# A helical minibinder against Commensalibacter ecotin

## The starting design and how it sits

The target is ecotin from Commensalibacter, a member of a family of bacterial serine protease inhibitors. The binder is a helical miniprotein of 78 residues. All structures and binding outcomes here are computational predictions, not measurements.

Target sequence: MIFFKKSTVYKNCLLLLTCLSFTLYSHTGQAAEKKDPMAIWPKPEKGYKQVVIQLPMLQNEELYRVELIPEKTIKTDCNRVMISGEMDTKPLTGWGYEYYVLSKINEPASTRMACIPQKIENKAIAIQTNLPFIDYNSKLPLVIYIPKNIHLSYRVWSAGLLHNAEENKNK

Starting design: SAELYMALLDYRLKKLGPKSKKDRELQKQLKKAFKDYLEKGDKESEKELKKVIKEMRAYSPKYIDVTKGVEKIIKQLQ

Structure prediction before any mutation:
Amino acid sequence: MIFFKKSTVYKNCLLLLTCLSFTLYSHTGQAAEKKDPMAIWPKPEKGYKQVVIQLPMLQNEELYRVELIPEKTIKTDCNRVMISGEMDTKPLTGWGYEYYVLSKINEPASTRMACIPQKIENKAIAIQTNLPFIDYNSKLPLVIYIPKNIHLSYRVWSAGLLHNAEENKNK
Amino acid sequence: SAELYMALLDYRLKKLGPKSKKDRELQKQLKKAFKDYLEKGDKESEKELKKVIKEMRAYSPKYIDVTKGVEKIIKQLQ
């Protein structure tokens, strides 16, 4: 009498375990079907890479700005080198949220000093661009497309104290 | 992730101009329907989301671009 009751309970426990395994397996399979949320941004063109900056949350983010600093490493001497370029601002289709593309890098310009001693070294040179400072936003990724040989740095700027201005009454 | 898509929606809705009572109601419905769809991903949540999209487009052309953005995410997640 007890033997059949134990066997029935064991079979019911086994069925419950197999249902749990099937449920876990099904959830794992469903999770694997989700697409990369970054897919709404375009894939980089040939020779380009996508750089994504996730900014940390700050109190009063409206008081902060972000400066993008693309850099090209070149062989230099004691002469000062300047590099200019163009950073395009593009809207993410449907959202209007902006992303950035370094579309042009001009040839380096340098001073012509005699360097004594002559020493050649690799130096990262900031590319001067037309891009204004960007609003700080920790809720959305900052997305930039640059050539693969370019490094991207960035700087966060913060507002100083608010000061009253005085009228020039001598006018 | 769902947080990213919701942040994009919030960004775009903030950029739209002055909001009537009807605009506030429709935008609240869109946020809720989109969040529910992103969490559940079932046919019922998708149908409700598409219903709200249709209502918003019928109400004002200013919602055409953002609702196209939402539709692209639906297509990507299928």

The binder meets the target with helices 1 and 4. Along helix 1, Leu4 rests against the target's Pro37, Trp41 and Pro141, and Tyr5 against Pro37 and Ile40. The binder's Ala7 lies beside the target's Lys139 and Leu140, while its Tyr11 covers Tyr97 and Leu140. Between them, Leu8 reaches the target's Trp41, Trp95, Tyr97 and Leu140.

The target's Trp95, a loop residue, is also surrounded by the binder's Leu9 and Arg12 from helix 1 and Val66, Val70 and Ile73 from helix 4. Each mutant is made from, and compared with, the best design so far, called the reference.

## The middle of helix 1

The double mutant L8A, L38F is strongly disfavored by the calculation. The binder can no longer be placed on the target with confidence, so there are no new contacts to read. Alanine lacks most of the side chain with which Leu8 reaches the target's Trp41, Trp95, Tyr97 and Leu140, and probably leaves a gap. The binder's Leu38, in helix 2, has no consistent contact with the target, but a phenylalanine there could disturb the fold, so the two effects cannot be separated.

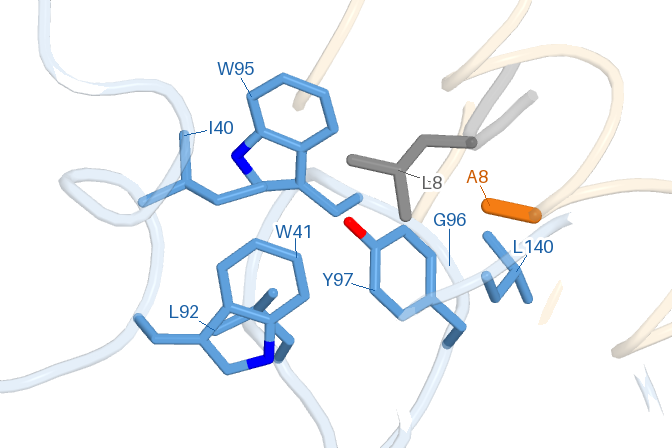
L8A near the target's Trp41, Trp95, Tyr97 and Leu140, with the old side chain in gray, the new one in orange and target residues in blue. These views use one predicted model apiece and draw its polar contacts as dashes; the description keeps to bonds found in a majority of the models.

With L8F and Q76V together, computed binding goes down sharply. Again no reliable pose emerges. Phenylalanine keeps position 8 hydrophobic, but its flat, rigid ring may not fit where branched leucine does. The binder's Gln76 only grazes the target's Ala39 and Ile40, which makes position 8 the likelier cause, though this pair does not prove it.

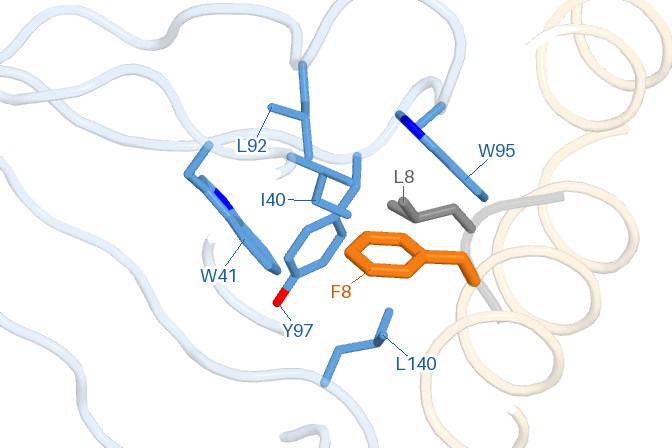
L8F among the target's Trp41, Trp95, Tyr97 and Leu140.

L8R on its own is predicted to weaken binding greatly. The model finds no dependable placement, and this time the change at position 8 is solely responsible. Arginine would bring a long, charged side chain into aromatic and aliphatic surroundings, where it would probably give up water without finding a compensating partner.

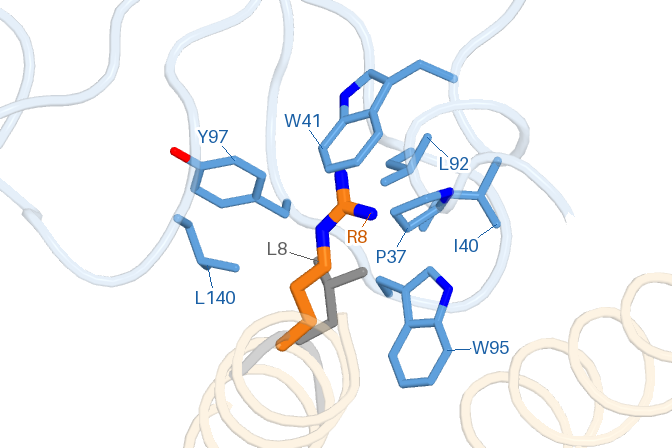
L8R, laid onto the earlier design's pose, with the target's Trp41, Trp95, Tyr97 and Leu140.

Y11H is disfavored by the calculation. The binder's His11 meets the same target residues as the tyrosine, Tyr97 and Leu140, so the identity of the partners does not explain the loss. The smaller, more polar imidazole plausibly covers them less well.

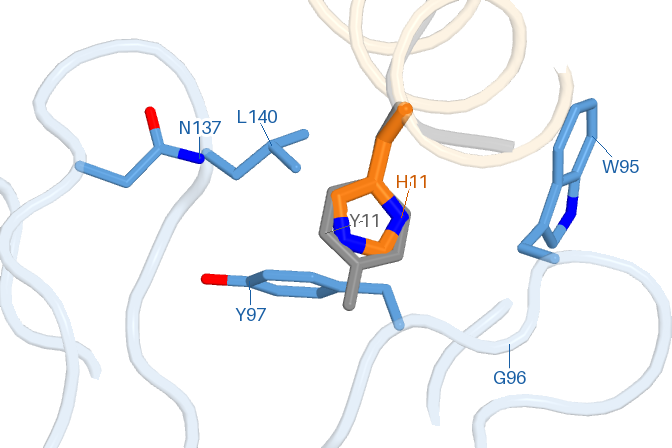
Y11H beside the target's Tyr97 and Leu140.

## Helix 4 and helix 1 around the target's Trp95

Computed binding goes up with V66L, and this mutant becomes the reference. Like the valine, Leu66 in helix 4 lies against the target's Trp95, and the binder's Phe34 in helix 2 now joins it there. Leucine reaches farther than valine and suits a helix better, so it may close the hydrophobic enclosure around the indole ring more snugly.

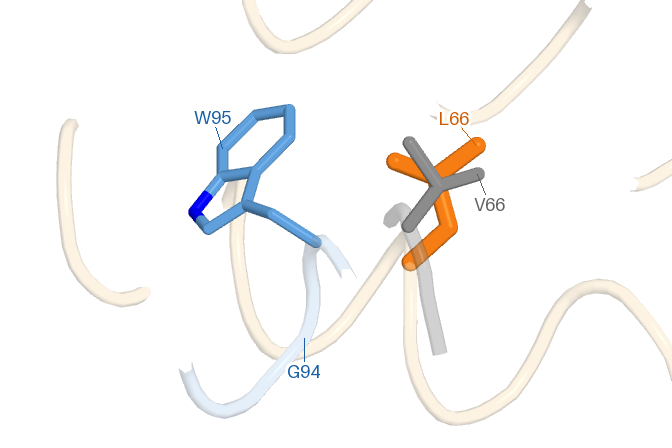
V66L next to the target's Gly94 and Trp95.

The calculation strongly disfavors S1A combined with L8F. In the reference, the binder's Ser1 just brushes the target's Pro37, while Leu8 sits against Trp95, Tyr97 and Leu140. The mutant has no trustworthy pose. Phe8 has now accompanied this result with two different partner mutations, which points toward the ring without isolating it.

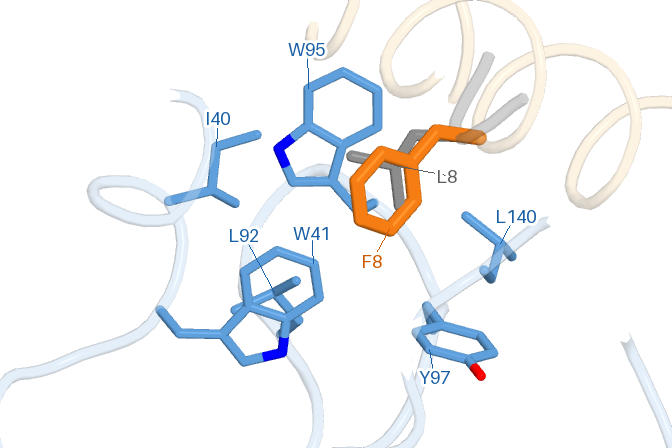
L8F with the target's Trp95, Tyr97 and Leu140.

Q78N leaves computed binding essentially unchanged, and it is not carried forward. Neither glutamine nor asparagine at the binder's C-terminus makes lasting contact with the target, so shortening this amide side chain would be expected to matter little.

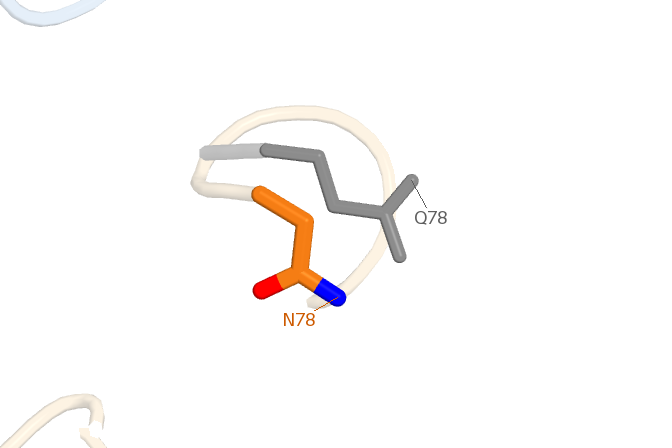
Q78N, with no target residue close enough to be drawn.

G69L is predicted to weaken binding. The binder's Gly69 in helix 4 barely reaches the target's Gly94 and Trp95, and leucine makes fuller contact with both. The binder's Leu4 and Leu8 also gain the target's Ile40, and Tyr5 gains Trp95. However, its Phe34, Leu66 and Val70 all lose Trp95. The added bulk seems to act as a wedge, making contacts of its own at the expense of the enclosure around the tryptophan.

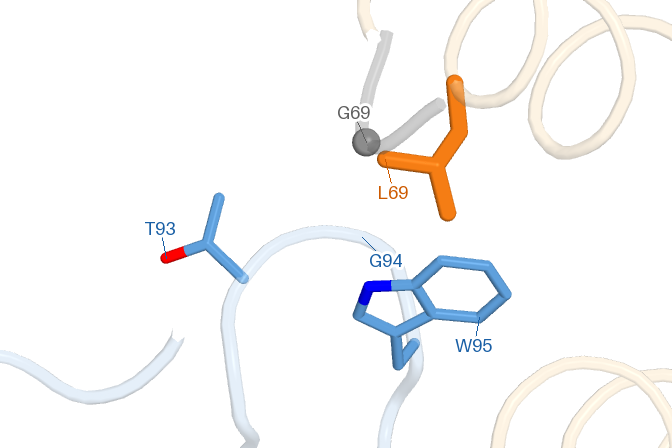
G69L beside the target's Thr93, Gly94 and Trp95.

For L8Y, computed binding falls steeply. The leucine's fit against the target's Trp95, Tyr97 and Leu140 gives way to a complex too uncertain to interpret. Tyrosine adds both a ring and a hydroxyl that needs a partner. With the earlier mutants, this suggests that the site selects for leucine's size and shape as well as its hydrophobicity.

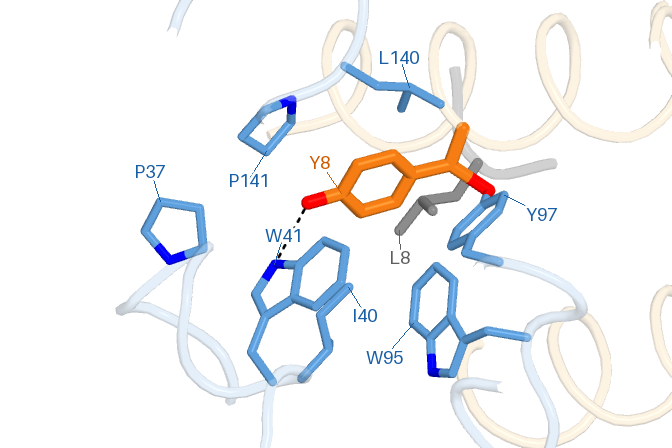
L8Y among the target's Trp41, Trp95, Tyr97 and Leu140.

## Along the target's Gly94 to Tyr97

The pair R12F, L66K is disfavored by the calculation. Where the binder's Arg12 touches the target's Trp95, Phe12 spreads across Gly94, Trp95 and Gly96. Lys66, in contrast, loses the leucine's hold on Trp95 and keeps no regular target contact. The binder shifts, and its Gly69 forms a backbone-to-backbone hydrogen bond with the target's Gly94. Losing the leucine may outweigh these gains, but the effect of Phe12 alone remains unknown.

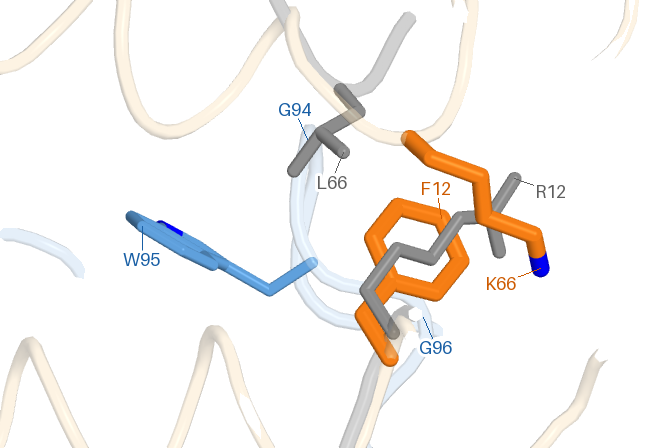
R12F and L66K around the target's Gly94, Trp95 and Gly96.

R12E is predicted to weaken binding substantially. Glu12 still touches the target's Trp95 and adds hydrogen bonds to the backbone of Gly96 and Tyr97. Elsewhere, the binder's Tyr5 hydrogen-bonds to the backbone of the target's Pro37, and its Gln76 settles against Ile40. Yet the binder's Leu9, Phe34 and Leu66 all come away from Trp95. The new hydrogen bonds apparently cannot pay for that lost packing, and a carboxylate is probably a poorer neighbor than a cation for the electron-rich indole.

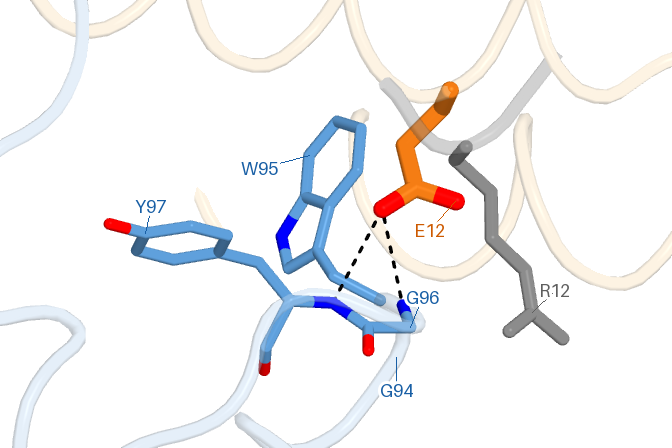
R12E with the target's Trp95, Gly96 and Tyr97.

The calculation favors R12K, which joins V66L in the new reference. The binder's Lys12 lies against the target's Trp95 as the arginine does, and the contacts offer no clear reason for the gain. Lysine keeps the positive charge and a long aliphatic stem, and its smaller tip may be easier to accommodate beside the ring.

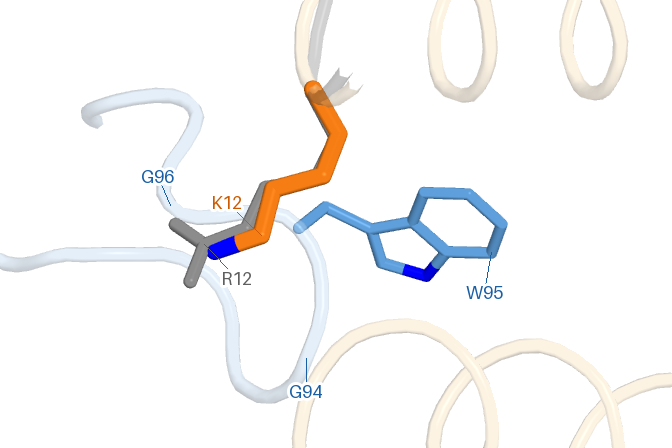
R12K beside the target's Gly94, Trp95 and Gly96.

## The target's Leu140 and Trp95

Y11H, made now on the reference containing Lys12 and Leu66, sends computed binding far down. Here the binder's Tyr11 touches the target's Gly96 as well as Tyr97 and Leu140, and histidine keeps only Tyr97 and Leu140. The lost reach may explain the heavier penalty. Both histidine mutants fit the idea that this surface prefers the larger, less polar ring.

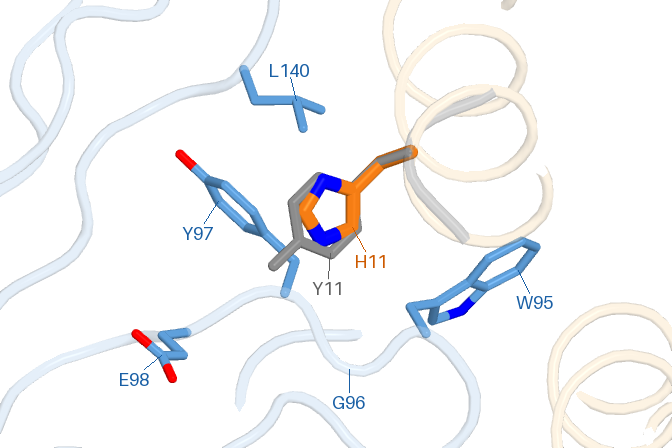
Y11H with the target's Gly96, Tyr97 and Leu140.

With A7G, computed binding goes down. The methyl group of the binder's Ala7 rests against the target's Lys139 and Leu140, whereas glycine retains only a faint contact with Leu140. Glycine also tends to destabilize helices, so the cost may come from both lost packing and a looser helix 1.

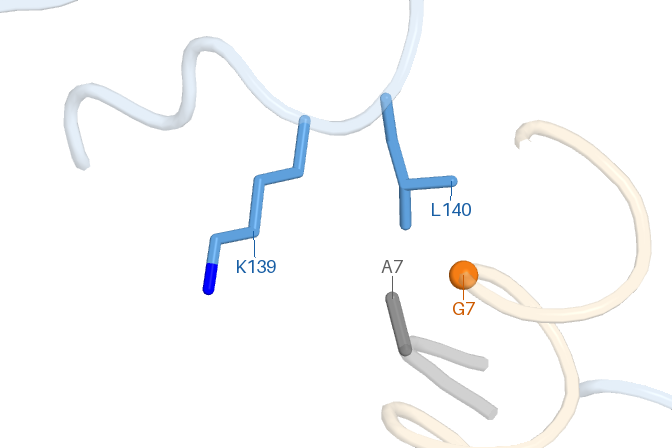
A7G next to the target's Lys139 and Leu140.

L66R is heavily disfavored by the calculation. Arg66 makes no persistent contact with the target, and the binder's Ile73 also loses Trp95. The backbone hydrogen bond between the binder's Gly69 and the target's Gly94 appears again, as it does in the mutant containing L66K. A long, charged side chain at position 66 probably turns toward water and leaves the tryptophan less covered. Positive charge near Trp95 thus seems acceptable at position 12 but not here.

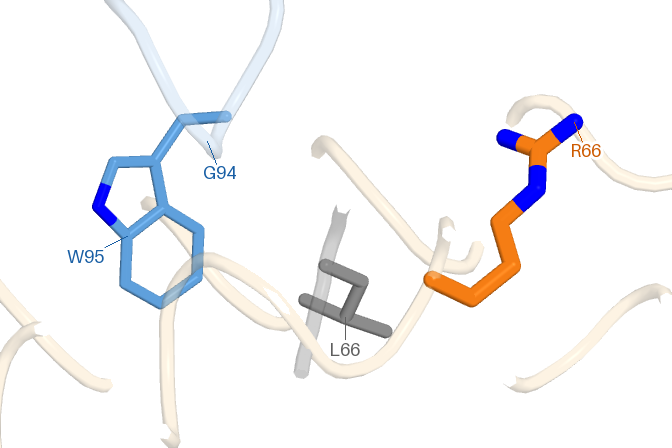
L66R near the target's Gly94 and Trp95.

## Helix 4 near the target's Ile40 and Trp95

Together, Q76I and L77Q are predicted to strengthen binding, and both enter the reference. The binder's Gln76 only skims the target's Ala39 and Ile40, while Ile76 sits firmly against them. Leu77 has no stable target contact, and Gln77 lightly touches the target's Lys35. The binder's Tyr5 also gains a hydrogen bond to the backbone of the target's Pro37. Extending the nonpolar interface is a plausible explanation, as is putting a polar residue at a position outside the packed site, but neither mutation is tested alone.

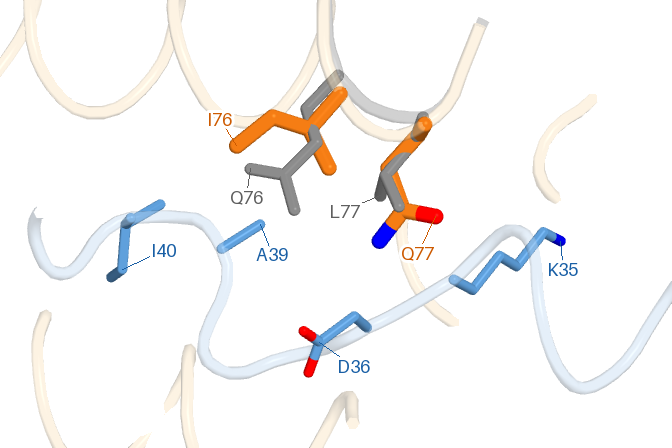
Q76I and L77Q beside the target's Lys35, Asp36, Ala39 and Ile40.

The combination L8V, I73Q brings a large drop in computed binding. In the reference, the binder's Leu8 touches the target's Leu92, Trp95, Tyr97 and Leu140, and its Ile73 touches Trp95. The mutant cannot be positioned reliably. Valine may be too short to fill the space, and glutamine puts a polar amide where a hydrocarbon meets the indole. Either could account for the result.

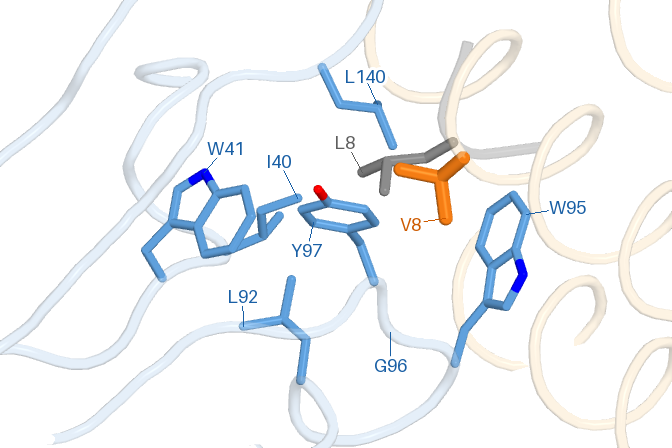
L8V among the target's Leu92, Trp95, Tyr97 and Leu140.

## The resulting complex

The best design carries R12K, V66L, Q76I and L77Q. Its predicted binding is far better than that of the starting design, and its interface is modelled with confidence.

Final design: SAELYMALLDYKLKKLGPKSKKDRELQKQLKKAFKDYLEKGDKESEKELKKVIKEMRAYSPKYIDLTKGVEKIIKIQQ

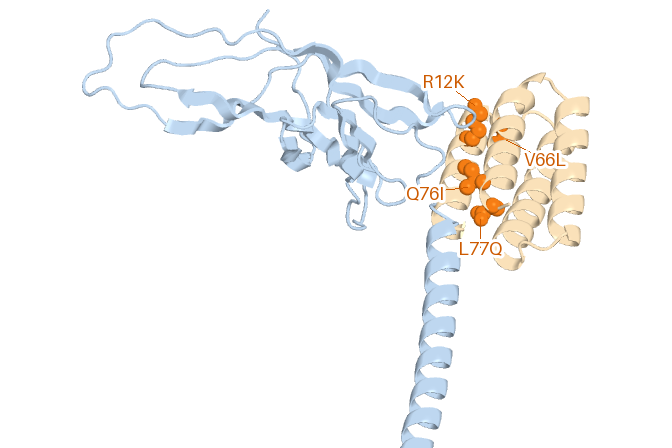
The whole final complex, with the target in pale blue, the binder in pale orange and the side chains that differ from the start as orange spheres.

## What this target wants from a binder

The predictions favor a close, mostly hydrophobic enclosure of the target's Trp95, formed by the binder's Leu8, Leu9, Lys12, Phe34, Leu66, Val70 and Ile73. Position 8 appears especially demanding, since every mutant that replaces its leucine loses a reliable pose. At position 66, leucine is preferred to valine and arginine. At position 12, lysine is preferred to arginine, and glutamate fares much worse. Glycine is favored over leucine at position 69, probably because it leaves room for the target's loop.

Around this center, the calculations favor the binder's Tyr11 over the target's Tyr97 and Leu140, and its Ala7 against Lys139 and Leu140. The binder's Leu4 and Tyr5, never varied, cover the region around the target's Pro37. A nonpolar Ile76 against the target's Ala39 and Ile40 is favored when paired with a polar Gln77.

The predictions argue against replacing the binder's Leu8, putting charge at position 66 or an acid at 12, adding bulk at 69, and shrinking the side chains at 7 or 11. They also caution against gaining hydrogen bonds or extra contacts at the cost of packing around the target's Trp95.